Nanobody changes against an ABM domain-containing protein

The binder, a nanobody, covers a helix and a neighbouring strand of an ABM domain-containing protein from Planctomycetota. This surface mixes hydrophobic side chains with a glutamine and several lysines. All structures and binding effects here are computed, and none comes from an experiment.

Target sequence: MSVLSVFHIEVHPEQEKAFVADVLATFPIAQKQKGLKGAKAYVPVGEKYKYLLITEWESEKDIKNWMENPDHKKVIAKAGKYVKDHCIKRYSPK

Starting nanobody: QVQLVESGGGLVQAGGSLRLSCTASGYIKSILTMAWYRQAPGKERELVAAIEDDGSTDYADSVKGRFTISRDNTKNTVSLQMDSLKPEDTAVYYCNALAVLGRGILPEMFWGQGTQVTVSS

The predicted pose of the binder on its target:
């Protein structure tokens, strides 16, 4: 059953360029991860320094494997430098 | 809006060759990665090969030495040369791209419609 991962993040203004660069480096790694069906990023209308990153996966197991990917973990470890606030939720169809 | 259009699929005898091609069109700022996936009946979709904008490649173990991925960045085209084809290579092959759209900052993933490859024994 496919699973949608929705990641809302607010970044410190002075860290935005570094955040964008890390996302650009991470998406190609995610693309090659087993089970990734789709990936897209959005920004809120009329707000700055906030991002919505959406990925769709074949299964929750595939998301768990992605979270354990060493290259992904390296990016997560940097997140404390960029992140002012964040929220992540997972959704299934129904 | 981005479209990926695949071509080159078909029926071939084992030991034969096919070349798949896929062109990305639309308002594209850059393409980070282009890739080929395949899905056989009753199986999950799997990565076959990927090529980055700098030419770096990745291949599934099952196709190494038989398949070659290449890309033409001036035409936004990726190709997959498939040699020494086996019946187990039978699948629908999908083009996949990770691209930043002309007004975008962050990338988005796109899929083609798929092209059937059938390898007869």
């Amino acid at each position: 059953m496919s699973v949608l991962s929705v990641f809302h993040i607010e970044v410190h203004p002075e860290q935005e360029k570094a955040f964008v660069a890390d996302v650009l480096a991470t998406f190609p790694i995610a693309q090659k991860q087993k089970g990734l069906k789709g990936a897209k990023a959005y920004v809120p209308v009329g707000e700055k320094y906030k991002y919505l990153l959406i990925t769709e996966w074949e299964s929750e197991k595939d998301i768990k494997n992605w979270m354990e990917n060493p290259d992904h973990k390296k990016v997560i470890a940097k997140a404390g430098k960029y992140v002012k606030d964040h929220c992540i939720k997972r959704y299934s169809p129904k | 809006q981005v479209q990926l259009v695949e071509s080159g699929g078909g029926l071939v005898q084992a030991g034969g060759s096919l070349r798949l091609s896929c062109t990305a069109s639309g308002y594209i700022k850059s393409i980070l990665t282009m890739a080929w996936y395949r899905q056989a009946p009753g199986k999950e979709r799997e990565l076959v090969a990927a090529i980055e904008d700098d030419g770096s490649t990745d291949y599934a173990d099952s196709v190494k030495g038989r398949f070659t991925i290449s890309r033409d960045n001036t035409k936004n085209t990726v190709s997959l040369q498939m040699d020494s084809l086996k019946p187990e290579d039978t699948a629908v092959y999908y083009c996949n791209a990770l691209a930043v759209l002309g007004r975008g900052i962050l990338p988005e993933m796109f899929w083609g419609q798929g092209t059937q490859v059938t390898v007869s024994s």

Numbering runs sequentially along each chain and follows no antibody scheme. Each variant is built on the template, the best design so far, and compared with it. Changes are always in the binder, whose variable loops are CDR1, CDR2 and CDR3.

Variant 1. With aspartate in place of Leu32, glutamine in place of Glu52 and arginine in place of Leu106, predicted affinity stands far below the template's. No reliable complex emerges. In the template, Leu32 (CDR1) rests on target Leu24 and Pro28, Glu52 (CDR2) forms a salt bridge with target Lys32, and Leu106 (CDR3) covers target Val20, Val23, Ala41 and Tyr51. Putting charges on hydrophobic patches while removing a charge pair plausibly explains the loss.

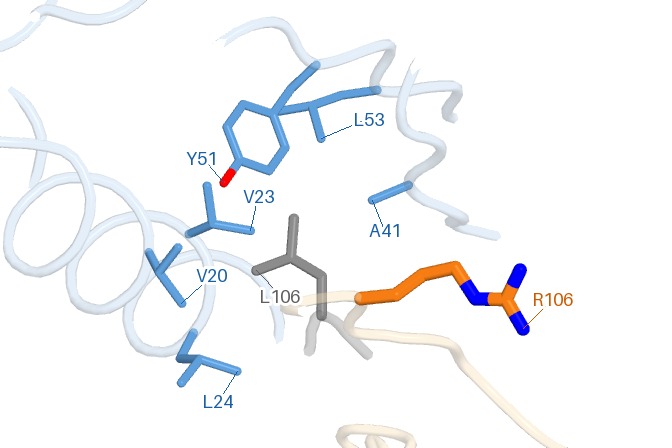
Arginine in place of Leu106 near target Val20, Val23, Ala41 and Tyr51, with the old side chain gray, the new one orange and target residues blue. In every panel, a dashed line is a polar contact in that particular model; the text goes by what most predictions agree on, which may be fewer bonds.

Variant 2. What aspartate in place of Thr33 and arginine in place of Ala50 do is sharply reduce predicted binding. Thr33 (CDR1) normally hydrogen-bonds to target Gln31, and Ala50 (CDR2) sits against target Lys32. The variant's placement is uncertain, but a long, positive arginine may crowd and repel that lysine.

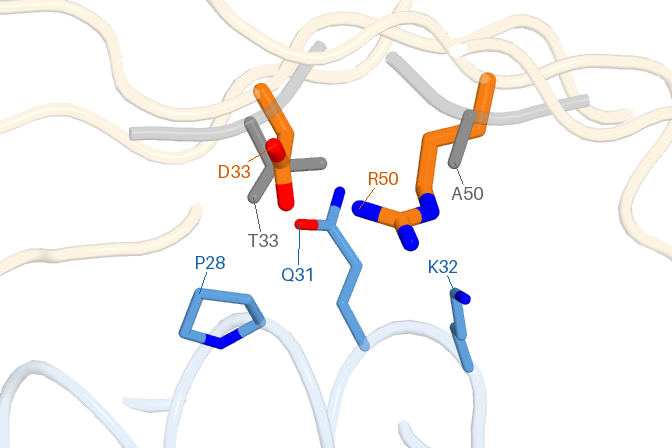
Aspartate in place of Thr33 and arginine in place of Ala50, with target Pro28, Gln31 and Lys32.

Variant 3. Against the template, glycine in place of Ala50 and tryptophan in place of Leu98 are predicted to make a poorer binder. No dependable binding position is found. Glycine removes the methyl group that meets target Lys32, and tryptophan may be too bulky where Leu98 (CDR3) fits against target Phe27 and Pro28.

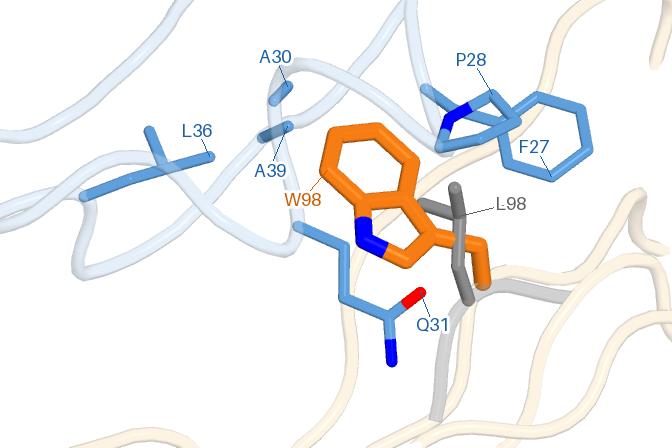
Tryptophan in place of Leu98, near target Phe27, Pro28 and Gln31.

Variant 4. Modelled affinity with glycine in place of Leu32, isoleucine in place of Thr33 and aspartate in place of Glu108 stands below the template's. Gly32 makes no lasting contact, Ile33 touches target Pro28 and Gln31 without threonine's hydrogen bond, and Leu98 loses target Pro28. In CDR3, Asp108 keeps the salt bridge to target Lys40 and adds a hydrogen bond to the target's Ala41 backbone, so the cost probably lies along the helix.

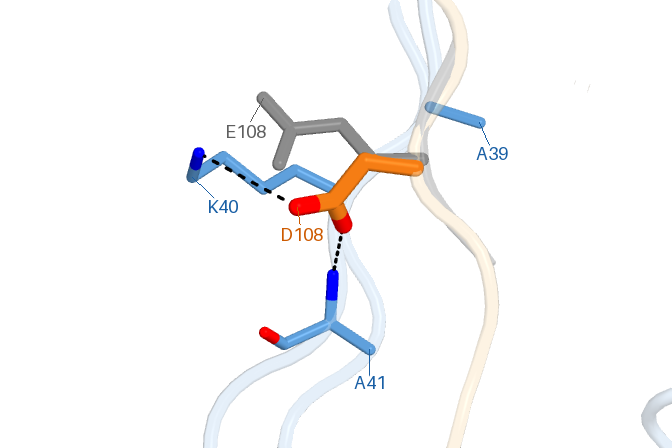
Aspartate in place of Glu108, with target Ala39, Lys40 and Ala41.

Variant 5. Threonine in place of Glu52 and isoleucine in place of both Asp58 and Leu106 greatly reduce predicted binding. The model cannot settle on a complex. Both CDR2 acids that pair with target Lys32 are gone, a likely cause, although isoleucine's different branching may also fit poorly against target Val20 and Val23.

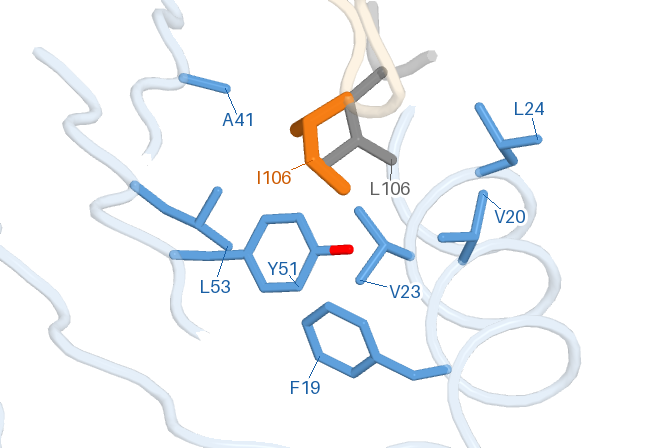
Isoleucine in place of Leu106, near target Val20, Val23, Leu24 and Ala41.

Variant 6. Valine in place of Ala50, serine in place of Glu108 and lysine in place of Met109 are predicted to leave a much poorer binder. Its docking is unresolved. Serine cannot keep the salt bridge to target Lys40, and valine may crowd target Lys32. Lysine brings a charge where Met109 (CDR3) nestles against target Leu36, Gly38 and Ala39.

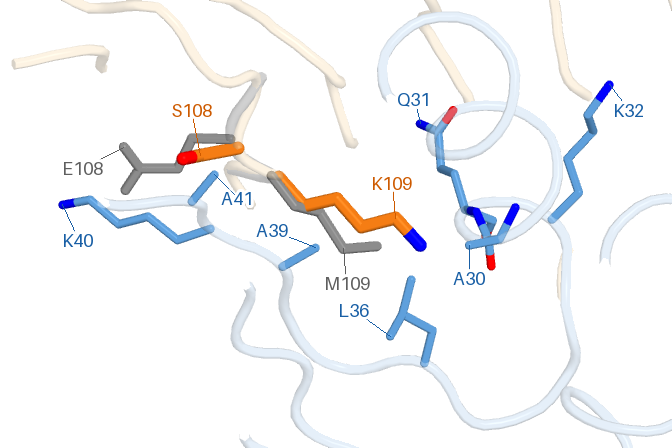
Lysine in place of Met109 and serine in place of Glu108, laid onto the earlier design's pose near target Leu36, Ala39 and Lys40.

Variant 7. With proline in place of Asp58 and serine in place of Asn96, computed affinity stands about level with the template's, which is retained. Pro58 touches target Lys32 without a salt bridge. Ser96 (CDR3) only grazes target Gln31, to which asparagine hydrogen-bonds, while binder Pro107 gains contact with target Val23. Both lost bonds seem dispensable here, perhaps because other residues still engage the same partners.

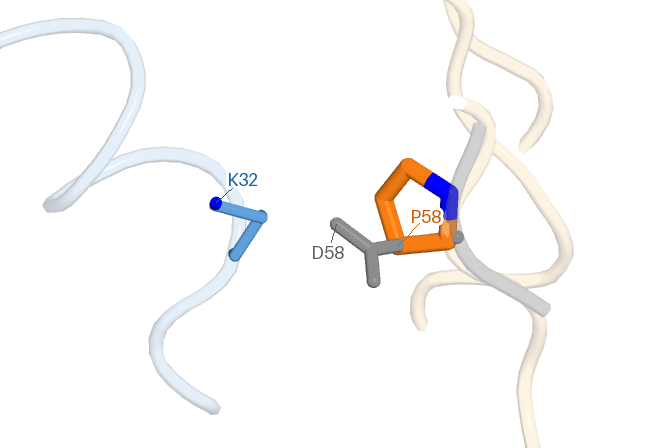
Proline in place of Asp58, beside target Lys32.

Variant 8. The predicted effect of arginine in place of Asn96 and phenylalanine in place of Ile105 is a large drop in binding. No trustworthy structure results. Asn96 meets target Gln31 and Ile105 (CDR3) touches target Val20, and either larger replacement could disturb the seating of the loop.

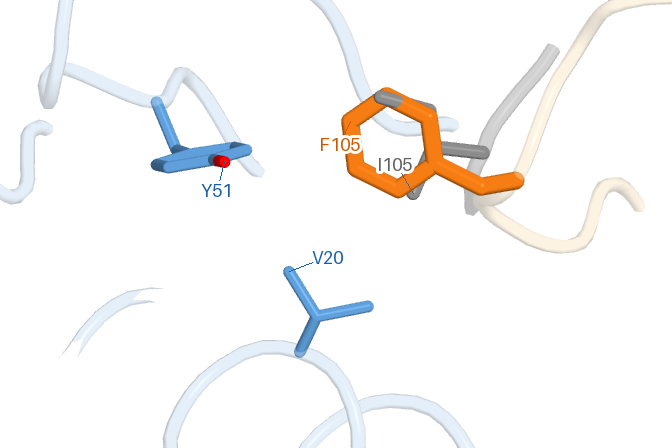
Phenylalanine in place of Ile105, with target Val20 and Tyr51.

Variant 9. Against the template, glutamate in place of Leu32 and asparagine in place of Asp58 give a poorer predicted binder. Its position on the target is unclear. Since variant 7 tolerates losing the charge at 58, the likelier problem is an acid facing hydrophobic target Leu24 and Pro28.

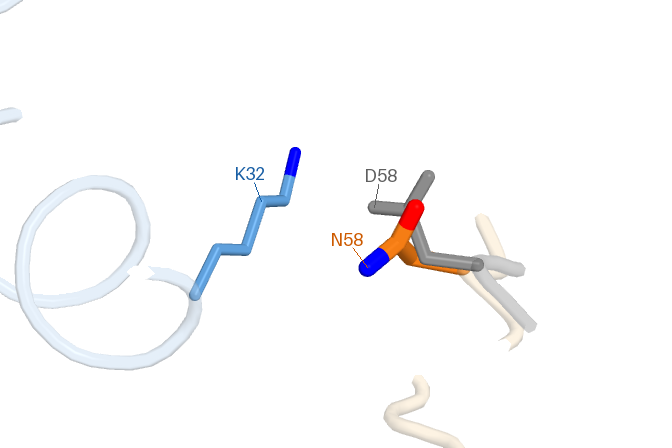
Asparagine in place of Asp58, beside target Lys32.

Variant 10. Expected affinity with phenylalanine in place of Leu32 and arginine in place of Glu52 is roughly level with the template's, and neither change is kept. Phe32 still covers target Leu24 and Pro28. Arg52 gives up the salt bridge and lies against target Pro28, while Leu106 gains target Leu53. Binder Thr33 and Tyr37 lose their hydrogen bonds to target Gln31, and binder Leu47 leaves target Lys32. The contacts do not explain why this costs so little.

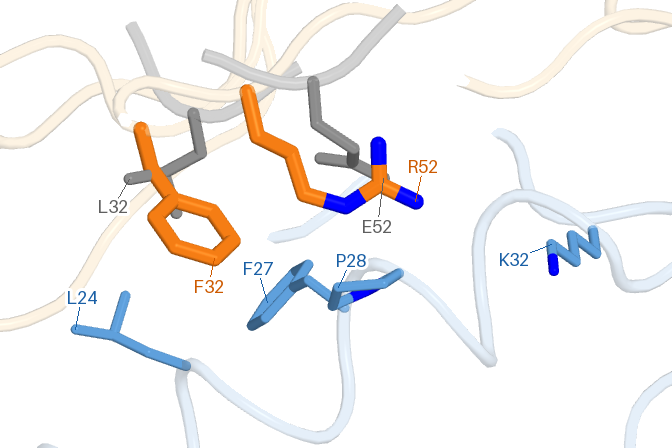
Phenylalanine in place of Leu32 and arginine in place of Glu52, with target Leu24, Phe27, Pro28 and Lys32.

Variant 11. What phenylalanine in place of Leu32, glutamate in place of Asp58 and leucine in place of Asn96 do is reduce modelled binding. The complex is poorly defined. Phe32 is tolerated in variant 10 and Glu58 keeps its charge, so suspicion falls on Leu96, which cannot hydrogen-bond to target Gln31 and is bulkier than the tolerated serine.

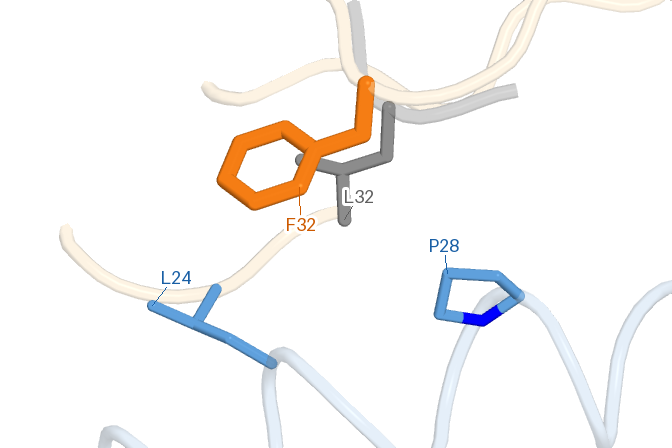
Phenylalanine in place of Leu32, with target Leu24 and Pro28.

Variant 12. Valine in place of Ala97 and tryptophan in place of Glu108 are predicted to make a better binder, which becomes the template. Trp108 trades the salt bridge for broad contact with target Lys40, Ala41 and Tyr42, plus a hydrogen bond to the Ala41 backbone. Asp58 sits less closely against target Lys32. Val97 (CDR3), like alanine, only brushes target Gln31, so any contribution from it is probably indirect.

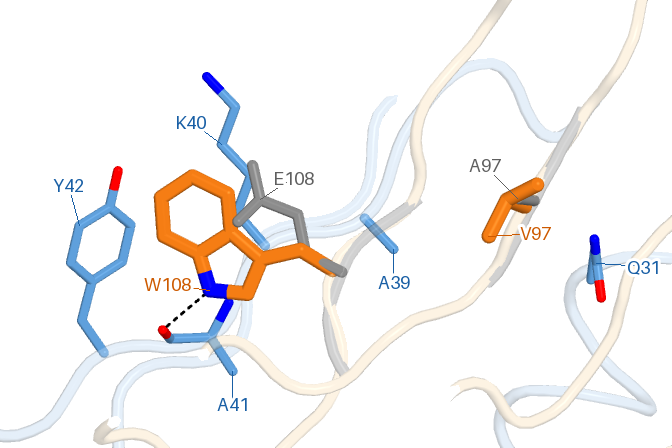
Tryptophan in place of Glu108 and valine in place of Ala97, with target Gln31, Lys40, Ala41 and Tyr42.

Variant 13. With aspartate in place of Glu52 and glutamate in place of Trp108, predicted affinity stands about level, and the template stays. The shorter Asp52 still pairs with target Lys32. Glu108 swaps the ring's broad contact for a salt bridge to target Lys40, and Met109 gains target Lys37. Tryptophan thus seems inessential, hinting that Val97 contributes to the previous gain.

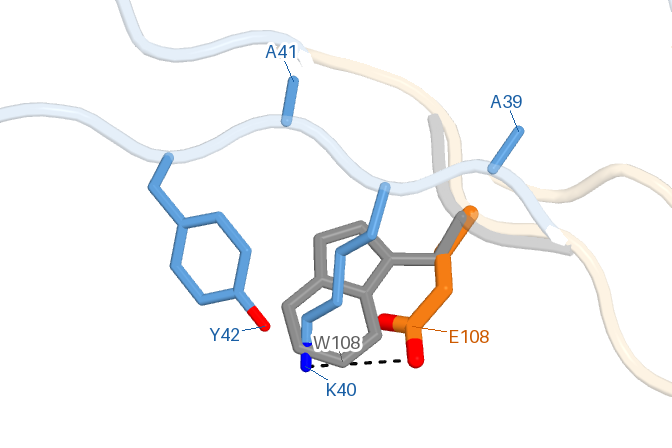
Glutamate in place of Trp108, with target Ala39, Lys40, Ala41 and Tyr42.

Variant 14. Aspartate in place of Glu52, valine in place of Ile105 and leucine in place of Pro107 together boost computed binding, and all carry forward. Asp52 keeps its salt bridge, while position 105 shifts from target Tyr51 to Tyr42. Pro107 lies on target Leu24 and Phe27, whereas Leu107 meets target Phe27, Lys40 and Ala41. Unlike proline, leucine has a backbone NH to donate.

Binder Leu106 and Leu107 now both form backbone hydrogen bonds with target Ala41, and binder Gly104 does so with target Val43. Leu106 trades target Tyr51 for Leu24, and Trp108 releases target Ala41. This pairing of CDR3 along the target strand is the probable source of the gain.

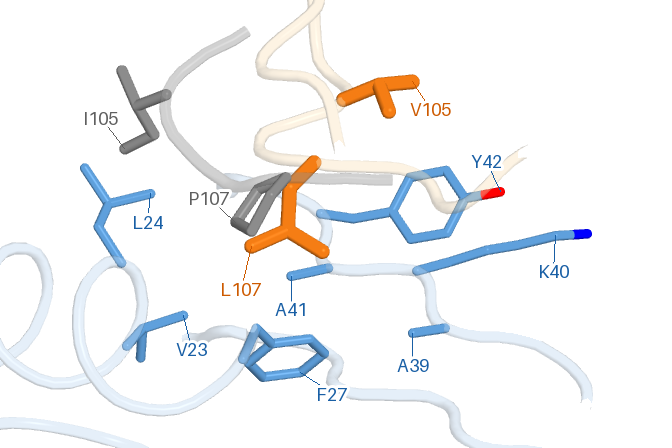
Leucine in place of Pro107 and valine in place of Ile105, with target Phe27, Lys40, Ala41 and Tyr42.

Variant 15. Against the template, glutamine in place of Gly104 and glutamate in place of Trp108 are predicted to give a better binder, and both are adopted. Gln104 keeps the backbone bond to target Val43 and may stiffen the loop. Tryptophan by now touches only target Lys40, so glutamate's salt bridge there may come at little cost. Val105 gains contact with that lysine as Leu107 loses it.

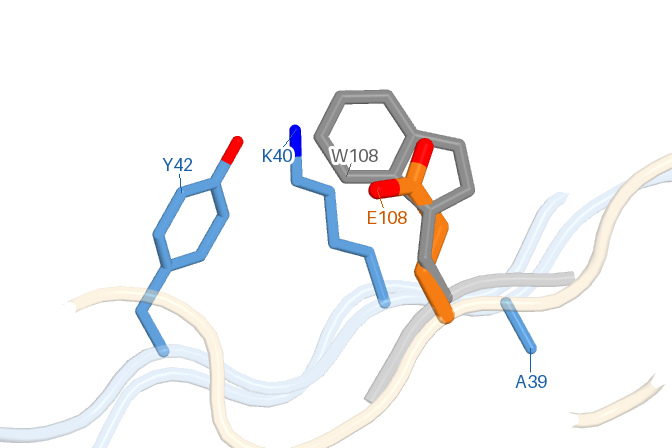
Glutamate in place of Trp108, with target Ala39, Lys40 and Tyr42.

Variant 16. With tryptophan in place of Leu107, threonine in place of Glu108 and leucine in place of Met109, modelled affinity stands far below the template's. The backbone bonds at 107 and 109 survive, and Trp107 adds contact with target Ala39. However, Thr108 forms no salt bridge, Leu109 misses target Lys37, and Leu32 lifts off target Leu24 and Pro28. The large ring may be shifting the binder on the helix.

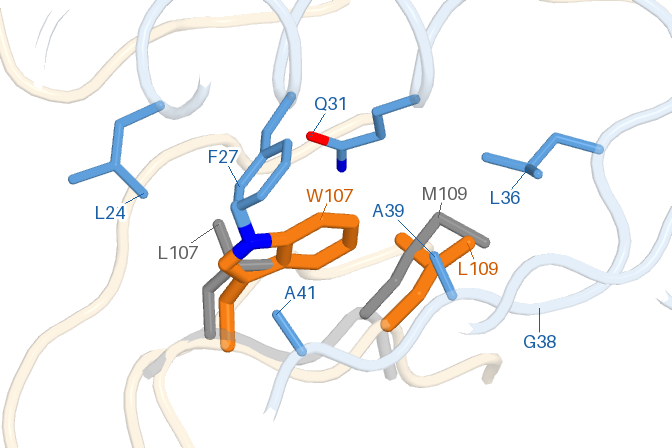
Leucine in place of Met109 and tryptophan in place of Leu107, near target Phe27, Leu36, Ala39 and Ala41.

Variant 17. Proline in place of Thr33 and aspartate in place of Leu107 strongly reduce predicted binding. Pro33 touches target Pro28 and Gln31 but loses the hydrogen bond. Asp107 keeps the backbone bond to target Ala41 yet sets a charge against target Phe27. Leu32 again leaves the helix, and Leu106 moves from target Val20 toward Val43 and Tyr51. Backbone pairing alone appears insufficient.

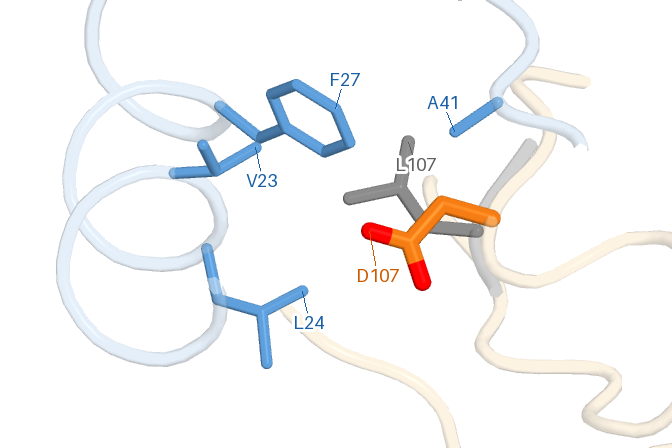
Aspartate in place of Leu107, with target Val23, Leu24, Phe27 and Ala41.

Variant 18. Serine in place of Asp58 and glutamine in place of Leu106 are predicted to leave binding about unchanged, so the template stands. Ser58 loses the salt bridge to target Lys32. Gln106 gives up leucine's contacts with target Val20 and Leu24 and its backbone bond to Ala41. Gln104 and Val105 also lose their hold on the strand, while Glu108 gains a hydrogen bond to target Tyr42. The contacts leave this tolerance unexplained.

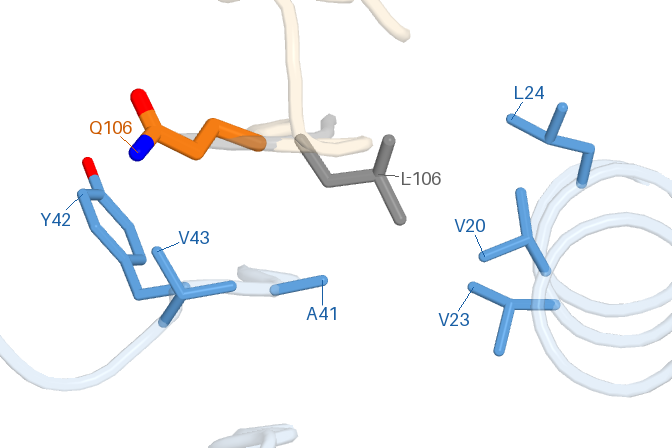
Glutamine in place of Leu106, near target Val20, Leu24, Ala41 and Val43.

The best design is variant 15, predicted to bind far better than the start and with a confidently modelled interface. It differs from the start by Asp52, Val97, Gln104, Val105 and Leu107.

Final nanobody: QVQLVESGGGLVQAGGSLRLSCTASGYIKSILTMAWYRQAPGKERELVAAIDDDGSTDYADSVKGRFTISRDNTKNTVSLQMDSLKPEDTAVYYCNVLAVLGRQVLLEMFWGQGTQVTVSS

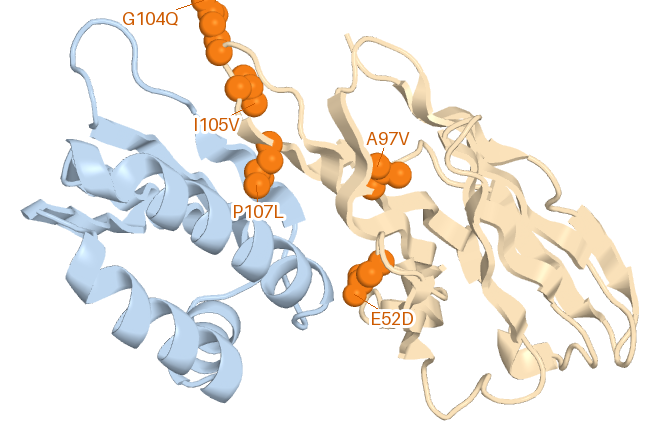
The whole final complex, target pale blue and binder pale orange, with side chains that differ from the start as orange spheres.

For this target, the predictions favor a CDR3 whose backbone pairs with target Ala39, Ala41 and Val43. They favor leucine at binder positions 98 and 107 against target Phe27, a hydrophobic residue at 32 over target Leu24 and Pro28, and methionine at 109 beside target Leu36. Target Gln31 suits small polar partners at binder 33 and 96. Target Lys32 suits alanine at binder 50 with an acid nearby at 52, and target Lys40 suits glutamate at binder 108. Positions 58 and 106 contact the target but can tolerate some substitution.

Every variant combines changes, so the warnings are inferences. The predictions disfavor acids at binder 32 or 107, added bulk at 50, 96 or 98, replacing Thr33 or Met109, and removing both acids beside target Lys32 at once.